Q: The target is an amino acid-binding protein from Bacillota, possibly just one domain of it, with this sequence: MLKQLSVLIENKKGSLAEVTSMLKDKDINIRAIAAFDTPDYGILRLIVDVPERAKDALEECGYGVVLTDVIAVELEDEKGALNGILTVLEEEDLQIEYIYSFVIRNHASPLMILKVNDLDQAISILGDNKIKVANRNDIHK

The binder is a nanobody, and it starts as: QVQLVESGGGLVQVGGSLRLSCVVSGSVSFVLDEGWYRQAPGKRREMVADIEEYGSLEYAGSVKGRFTISRDNAKKTSYLQMNNVKPEDTGVYYCRLVGRKTYWGQGTQVTVSS

Backbone model:
């Protein structure tokens, strides 16, 4: 299980760079990033190496920051791999709130970040179905 | 400009119930997280219950099954229903809202008596 930051940002030029510059200045590595835009605001979601320090740094600069528990799942590079995982979770009445993916340099498989409504149940279901959940060592360098 | 005002605190007997309210005033564009925290004397502030941006609920293990968080969006109000209260539930209860900034209420005292 991984910690994700969520940060509400202004929907204007430079907002993403401002946040990422603050993390760079604190020597914090960003491993995954997703931006979700609406007409009025953006939600920036980040996987970083030191999430508690990142939260503190951004809060010191005036941002509201949420740390959220998420699951990183390895995706086999095969047809239907993503659908297979989603089907298993859907059959158990889990709500998937959002997903995004990223690739780590020199890693064999892409990772899919999942936010679901019940993380303990999701981990149990994935384990029962032999679906590999990435750990911190798979994310960090 | 954004203000959070708690109400409903007070004295409650062991095993009793109490409902806390948090009214949000001012303009808030989007809420990433809204919840309740508590602080007992000499201890750190701890999460009690939480509503994430898409409605998922989270509870501290010590209150799960006894406390319920809910929200009335029309009234911009969150509630913490505290049932079967115990002496260790005594403390100052704060509501928190995370949007562009993190906002805290001033706190409301809950005291559980034998």
């Amino acid at each position: 299980m991984l910690k994700q930051l969520s940060v509400l940002i202004e929907n204007k030029k430079g907002s993403l760079a401002e946040v990422t510059s603050m993390l760079k200045d604190k020597d914090i590595n960003i491993r995954a990033i997703a931006a979700f835009d609406t007409p009025d605001y953006g939600i920036l979601r980040l996987i970083v190496d030191v999430p508690e320090r990142a939260k503190d740094a951004l809060e010191e600069c005036g941002y509201g920051v949420v740390l959220t528990d998420v699951i990183a799942v390895e995706l086999e590079d095969e047809k239907g791999a993503l659908n297979g995982i989603l089907t298993v979770l859907e059959e158990e009445d889990l709500q998937i709130e959002y997903i995004y993916s990223f690739v780590i340099r020199n890693h064999a498989s892409p990772l899919m970040i999942l936010k679901v409504n019940d993380l303990d149940q999701a981990i149990s279901i994935l384990g029962d179905n032999k679906i590999k959940v990435a750990n911190r060592n798979d994310i960090h360098k | 400009q954004v203000q959070l005002v708690e109400s409903g605190g007070g004295l409650v007997q062991v095993g009793g119930s109490l409902r806390l309210s948090c009214v949000v005033s001012g303009s808030v564009s989007f809420v990433l997280d809204e919840g309740w925290y508590r602080q007992a004397p000499g201890k750190r502030r701890e999460m009690v219950a939480d509503i994430e941006e898409y409605g998922s609920l989270e509870y501290a293990g010590s209150v799960k099954g006894r406390f319920t968080i809910s929200r009335d969006n029309a009234k911009k109000t969150s509630y913490l229903q505290m049932n079967n209260v115990k002496p260790e539930d005594t403390g100052v209860y704060y509501c928190r809202l995370v949007g562009r900034k993190t906002y805290w209420g001033q706190g409301t005292q809950v005291t559980v008596s034998s």

Where do they meet?

A: Mostly on the target's strands. The binder's CDR1 residues F30, L32 and D33 cover a largely hydrophobic patch around target L8, Y41, I43 and V66. In CDR2, E52 and E53 form salt bridges with target K115 and R45, while Y54 lies against target E97 and Y98. In CDR3, V98 rests on target G64, V65 and V66, and R100 pairs with target E10.

Numbering is sequential along each chain, not by an antibody scheme. All structures and binding outcomes here are computed predictions, not measurements. Each mutant is built on and compared with the best design so far, called the template.

Q: Do F30W and Y54H leave predicted binding unchanged?

A: No, it goes up, and this mutant becomes the template. The larger W30 keeps target L8 and I43 but trades Y41 for T38. H54 still lies against target E97 and Y98 and adds a hydrogen bond to E97. Binder S29 and R100 pick up target Y41, while L32 loses target I43 and R100 loses its salt bridge. Either edit could account for the gain.

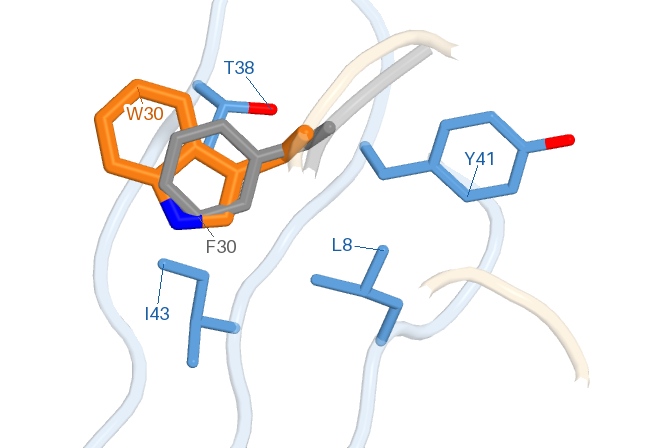
F30W beside target L8, T38, Y41 and I43, with the old side chain gray, the new one orange and the target's residues blue. Here and below, any dashes link polar atoms that lie close in one sampled model; only those that persist from model to model count as bonds in the text.

Q: Do L32Y and V98L favour binding or disfavour it?

A: They strongly disfavour it in the model, which finds no reliable placement for the binder. In the template, L32 fits against target S6, V7, L8 and V66, and V98 also touches V66. Enlarging both may crowd that stretch of strand.

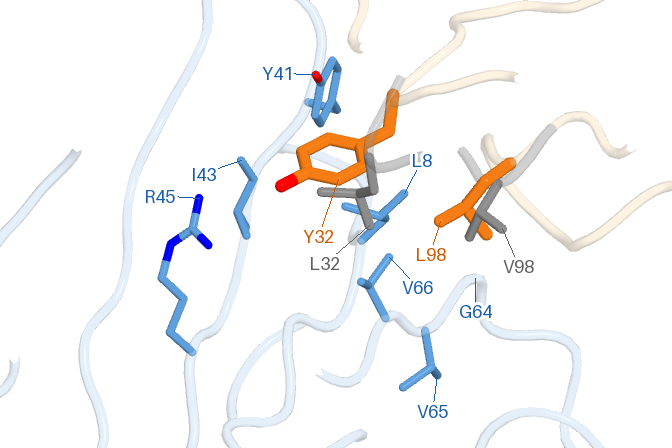
L32Y and V98L with target L8, I43, G64, V65 and V66.

Q: What's the predicted effect of S29T and E53V?

A: Negative, and heavily so. T29 loses hold of target Y41. Uncharged V53 cannot pair with target R45 and only grazes Y41 and I43. Binder E52 also loses its bridge to target K115, and although R100 regains target E10, the two broken CDR2 charge pairs probably matter more.

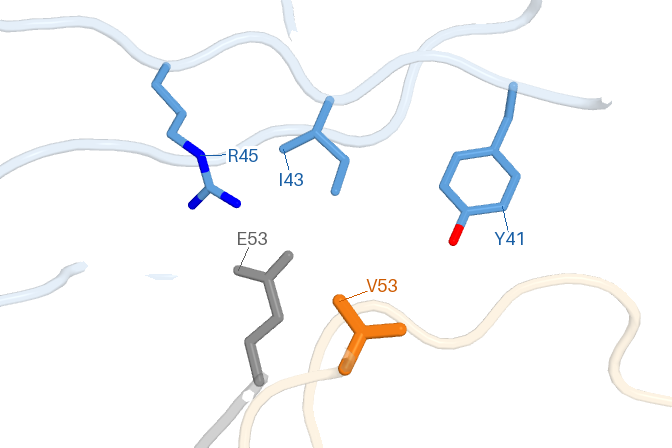
E53V with target Y41, I43 and R45.

Q: Do S56D and K101R leave predicted binding unchanged?

A: Yes, more or less, and the template stays. S56 only brushes target E97 and N117. D56 rests on N117 and forms a salt bridge with target K115, but also sits near the negative E97, so attraction and repulsion may cancel. R101, like the lysine, just skims the target's G62 to G64 loop.

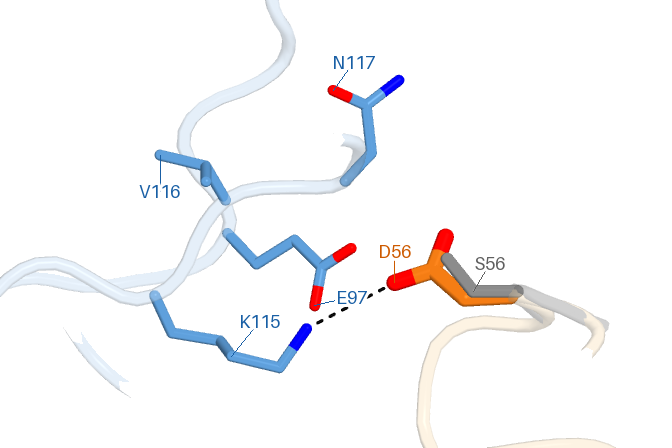
S56D with target E97, K115 and N117.

Q: Do S29P and R100F help or hurt?

A: They are predicted to help, and both are carried forward. P29 keeps the serine's contact with target Y41 and may stiffen CDR1. R100 touches target Y41 and Y63, whereas F100 spreads over L8, I9, E10 and Y41, retaining the backbone hydrogen bond to target G64. Binder W30 also shifts from target T38 to Y41. An aromatic ring plausibly suits this greasy surface, though neither edit appears alone.

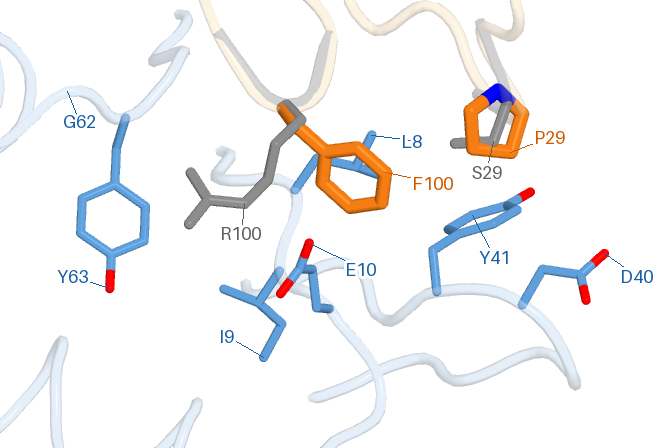
R100F and S29P with target L8, I9, E10, Y41 and Y63.

Q: What do E53D and H54F do to modelled binding?

A: Harm, and a lot of it. D53 still pairs with target R45, and F54 keeps the histidine's packing on target E97 and Y98 without its hydrogen bond. Meanwhile binder P29 loses target Y41, and W30 leaves target L8 and I43 for D40. The shorter acid may pull the binder out of position to reach R45.

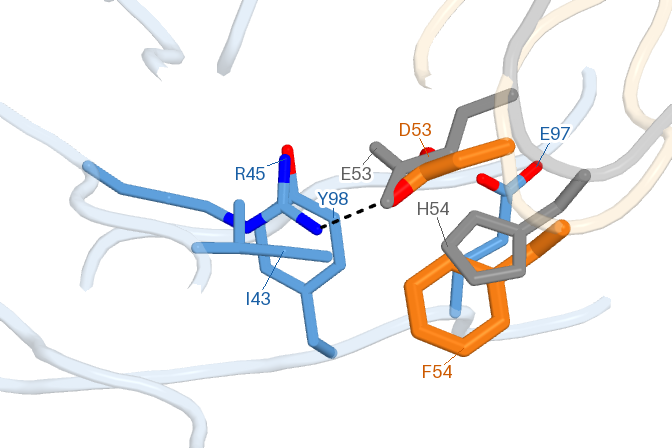
H54F and E53D with target I43, R45, E97 and Y98.

Q: Is predicted binding the same after L32P, D33Y, F100Y and K101I?

A: No, it drops sharply, and no trustworthy complex emerges. L32, D33 and F100 all sit on the target's patch around L8 and V66, while K101 is peripheral. Proline could distort the backbone at 32, but four simultaneous edits leave the cause open.

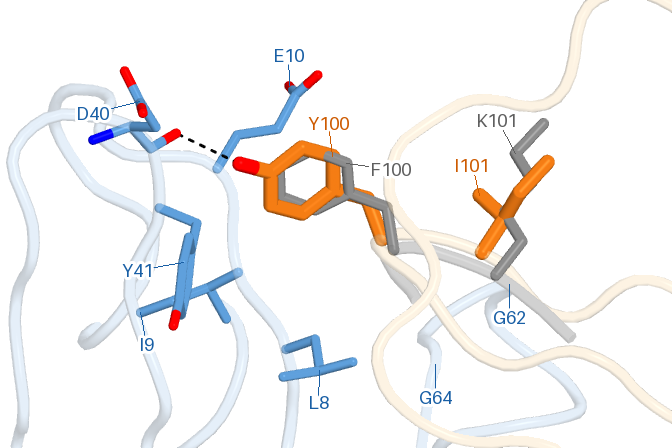
F100Y and K101I with target L8, I9, E10, Y41 and G64.

Q: Do F100S and T102I favour binding or disfavour it?

A: The prediction is that they disfavour it. S100 keeps the backbone hydrogen bond to target G64 but gives up all the ring's packing on L8, I9, E10 and Y41. I102 settles against target E59, which the threonine scarcely reaches, and that seems poor compensation.

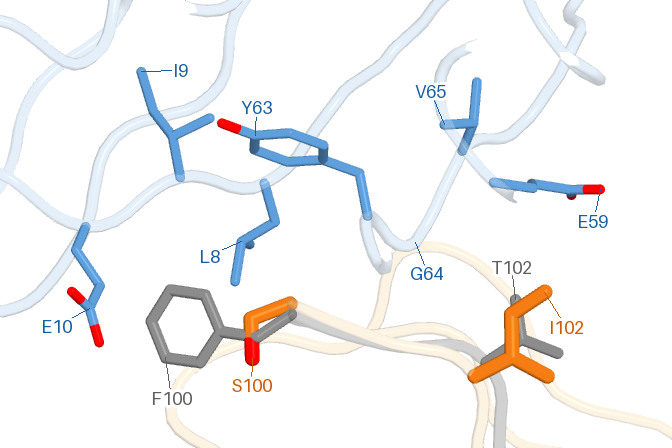
F100S and T102I with target L8, I9, E10, E59 and G64.

Q: What's the computed effect of P29M, E53Q, F100S and K101N?

A: Strongly negative. M29 slips off target Y41, neutral Q53 loses the salt bridge to target R45, and S100 again keeps only its backbone bond. N101 stays as marginal as the lysine. Binder W30 and H54 also lose target I43 and Y98, respectively. Several losses probably add up.

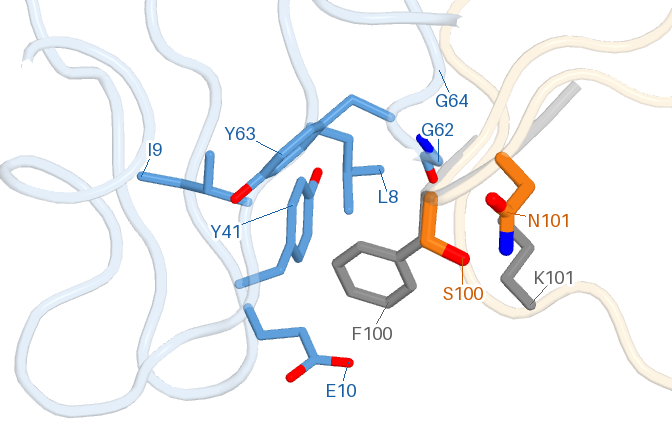
F100S and K101N with target L8, I9, E10, Y41 and G64.

Q: Do D33R, H54F, S56T and G99A leave predicted binding unchanged?

A: No, it rises, and this is the new template. R33 stays on target V66, and its longer side chain adds hydrogen bonds to target T68 and the L67 backbone. F54 keeps its packing but loses the hydrogen bond to target E97, while T56 gains one to that residue. A99, like the glycine, hardly meets target L8 and G64.

No single edit can take the credit. Seeing F54 tolerated does cast suspicion on E53D in the earlier pair, although T56 may be compensating here.

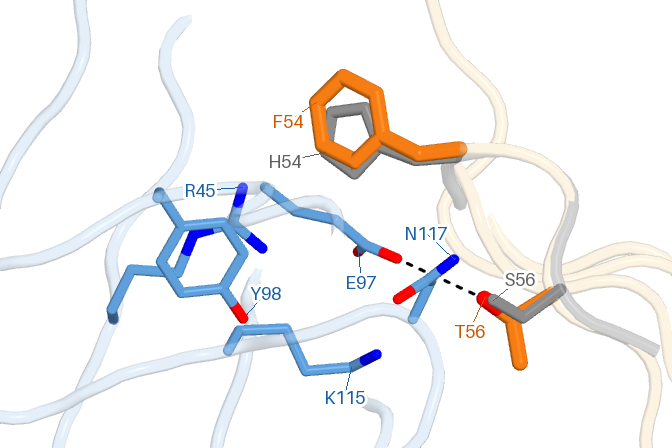
H54F and S56T with target E97, Y98, K115 and N117.

Q: Are P29L, L32I, F54Q and F100V favourable or unfavourable?

A: Very unfavourable, by prediction. L29 still touches target Y41, and I32 trades target V7 for I43. Q54 loses target Y98, and the smaller V100 loses target I9 and E10. Removing two aromatic rings likely leaves too little surface covered, though the other edits may contribute.

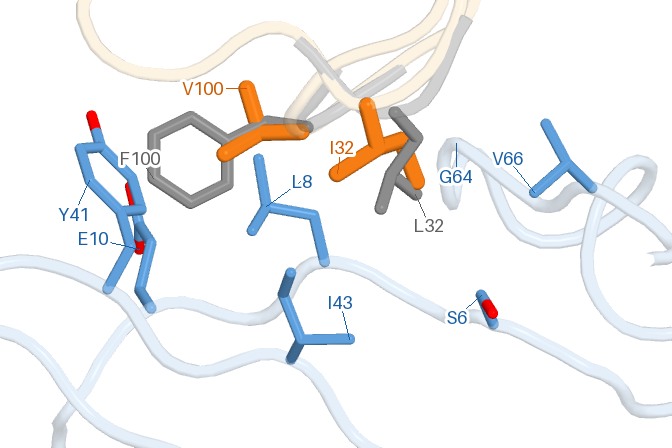
F100V and L32I with target S6, L8, E10, Y41, I43 and V66.

Q: How would you sum up the predicted effect of V98L and A99L?

A: Negative, by a wide margin. L98 touches the same target G64, V65 and V66 as the valine, and L99 remains at the fringe. Binder R33 loses its hydrogen bonds to target L67 and T68. The extra bulk may disturb the fit, but the contacts do little to explain so large a fall.

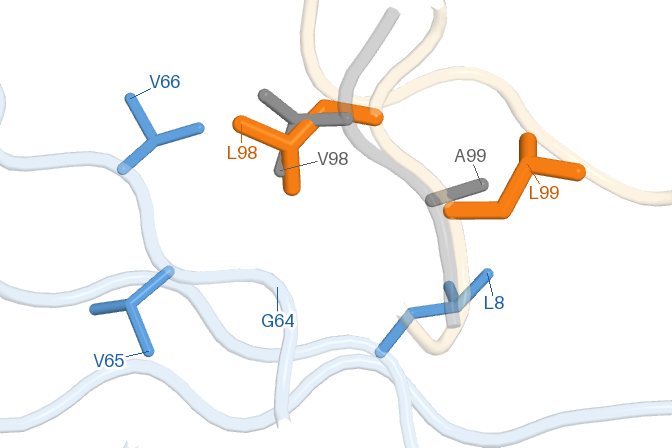
V98L and A99L with target L8, G64, V65 and V66.

Q: Does modelled binding hold steady with E53I and F100H?

A: No, it falls steeply, with no dependable binding arrangement. Isoleucine cannot replace the glutamate's salt bridge to target R45, and histidine brings a more polar ring to the site by target L8 and I9. Either could be responsible.

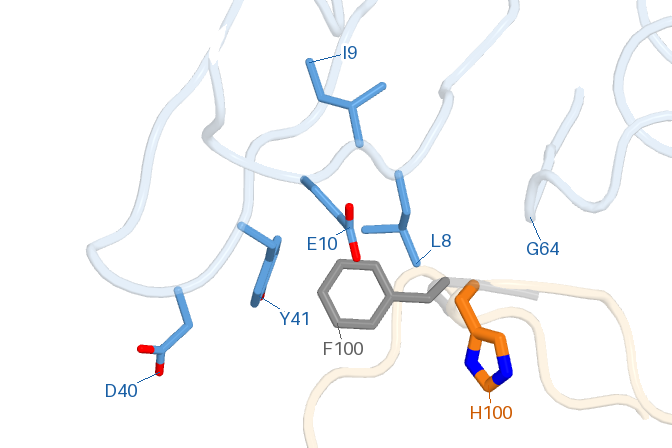
F100H with target L8, I9, E10, Y41 and G64.

Q: Do P29M and F54K favour binding or disfavour it?

A: They are expected to disfavour it. M29 keeps target Y41 and adds D40, though it lacks proline's rigidity. K54 touches target E97 without forming a salt bridge, and loses Y98. A flexible, charged chain seems a poor substitute for a ring beside that tyrosine.

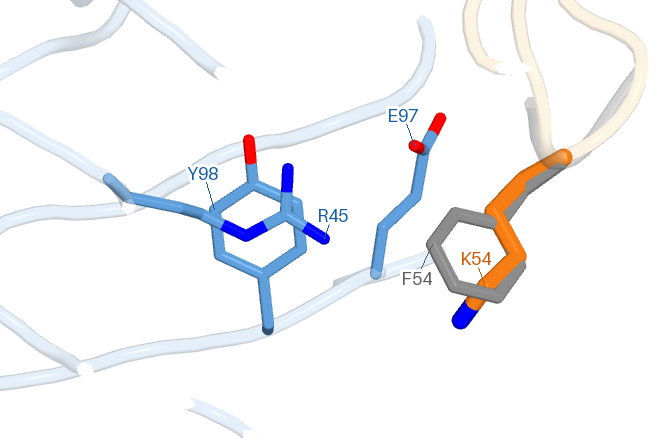
F54K with target R45, E97 and Y98.

Q: What's the predicted effect of F54R and V98F?

A: Negative, severely. The model cannot place this binder with confidence. Arginine removes the ring that lies on target E97 and Y98 and brings a positive charge near target R45. Phenylalanine may be too large for the valine's seat on target G64 to V66. The two effects cannot be separated.

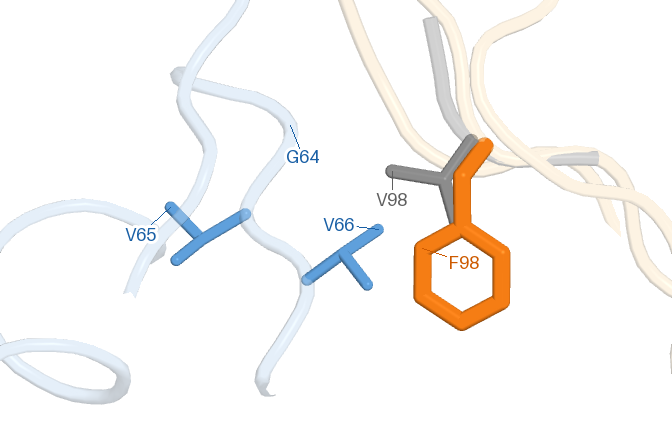
V98F with target G64, V65 and V66.

Q: Do R33L and E58N leave predicted binding unchanged?

A: Yes, roughly, so the template is kept. L33 still packs on target V66 but has no hydrogen bonds to L67 or T68, and neither residue at binder position 58 makes lasting contact. The arginine's hydrogen bonds therefore look dispensable, at least with leucine in its place.

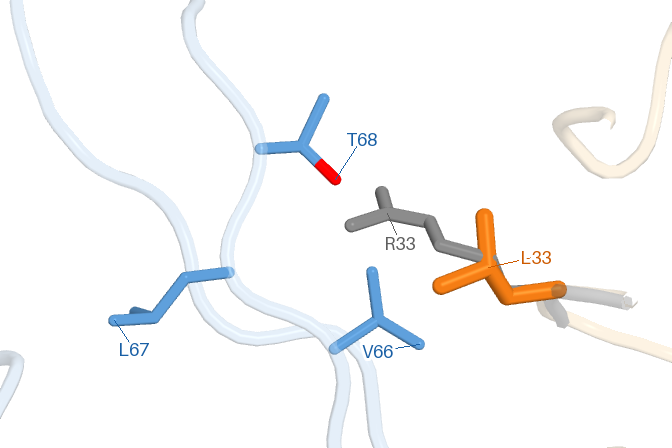
R33L with target V66, L67 and T68.

Q: Do V98L and K101Q work for binding or against it?

A: Against it, the model predicts. L98 keeps target V66 but loses G64 and V65, and binder R33 again loses its hydrogen bonds. Q101 skims the target loop just as the lysine does, which makes V98L the likelier cause.

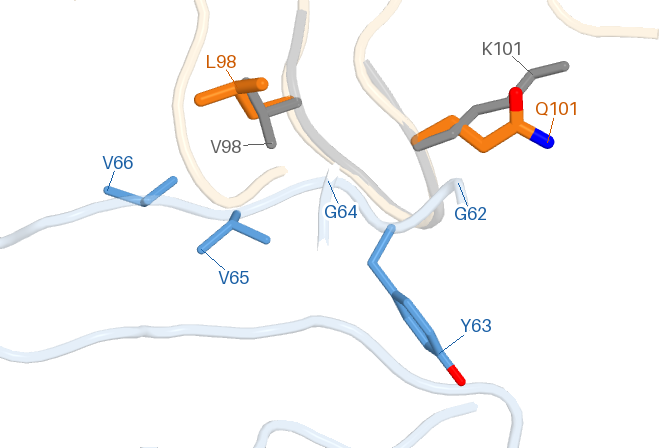
V98L and K101Q with target G62, Y63, G64, V65 and V66.

Q: Which design is best overall?

A: The template, which carries S29P, F30W, D33R, Y54F, S56T, G99A and R100F relative to the start. It is predicted to bind far better than the starting nanobody, with a confidently modelled interface. Its sequence is: QVQLVESGGGLVQVGGSLRLSCVVSGSVPWVLREGWYRQAPGKRREMVADIEEFGTLEYAGSVKGRFTISRDNAKKTSYLQMNNVKPEDTGVYYCRLVAFKTYWGQGTQVTVSS

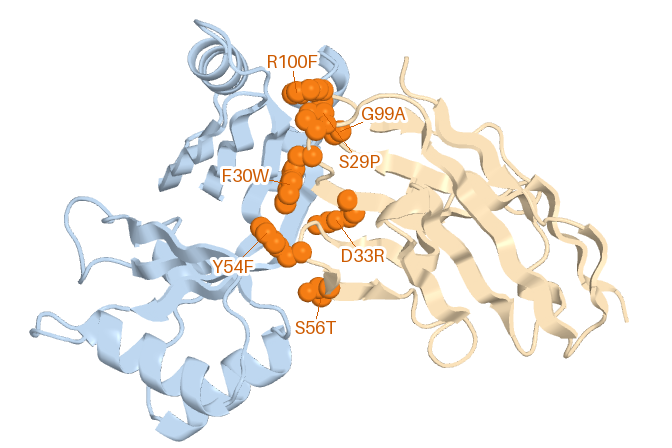
The final complex, with the target pale blue, the binder pale orange and the side chains that differ from the start as orange spheres.

Q: What does this target want from a binder?

A: The predictions favour close hydrophobic cover of the target's L8, Y41, I43 and V66, supplied by binder P29, W30, L32, V98 and F100. They favour phenylalanine at binder 100, with its backbone bonded to target G64, and a ring at 54 against target E97 and Y98. Binder E52 and E53 pair with target K115 and R45, and every mutant that replaces E53 fares far worse, even with aspartate. Binder positions 33, 56, 58 and 101 appear more forgiving.

They argue against enlarging V98, replacing L32, putting small or more polar residues at 100, and putting long polar or positive chains at 54. Because the edits come in groups, these preferences are inferred from patterns across mutants, and real binding remains untested.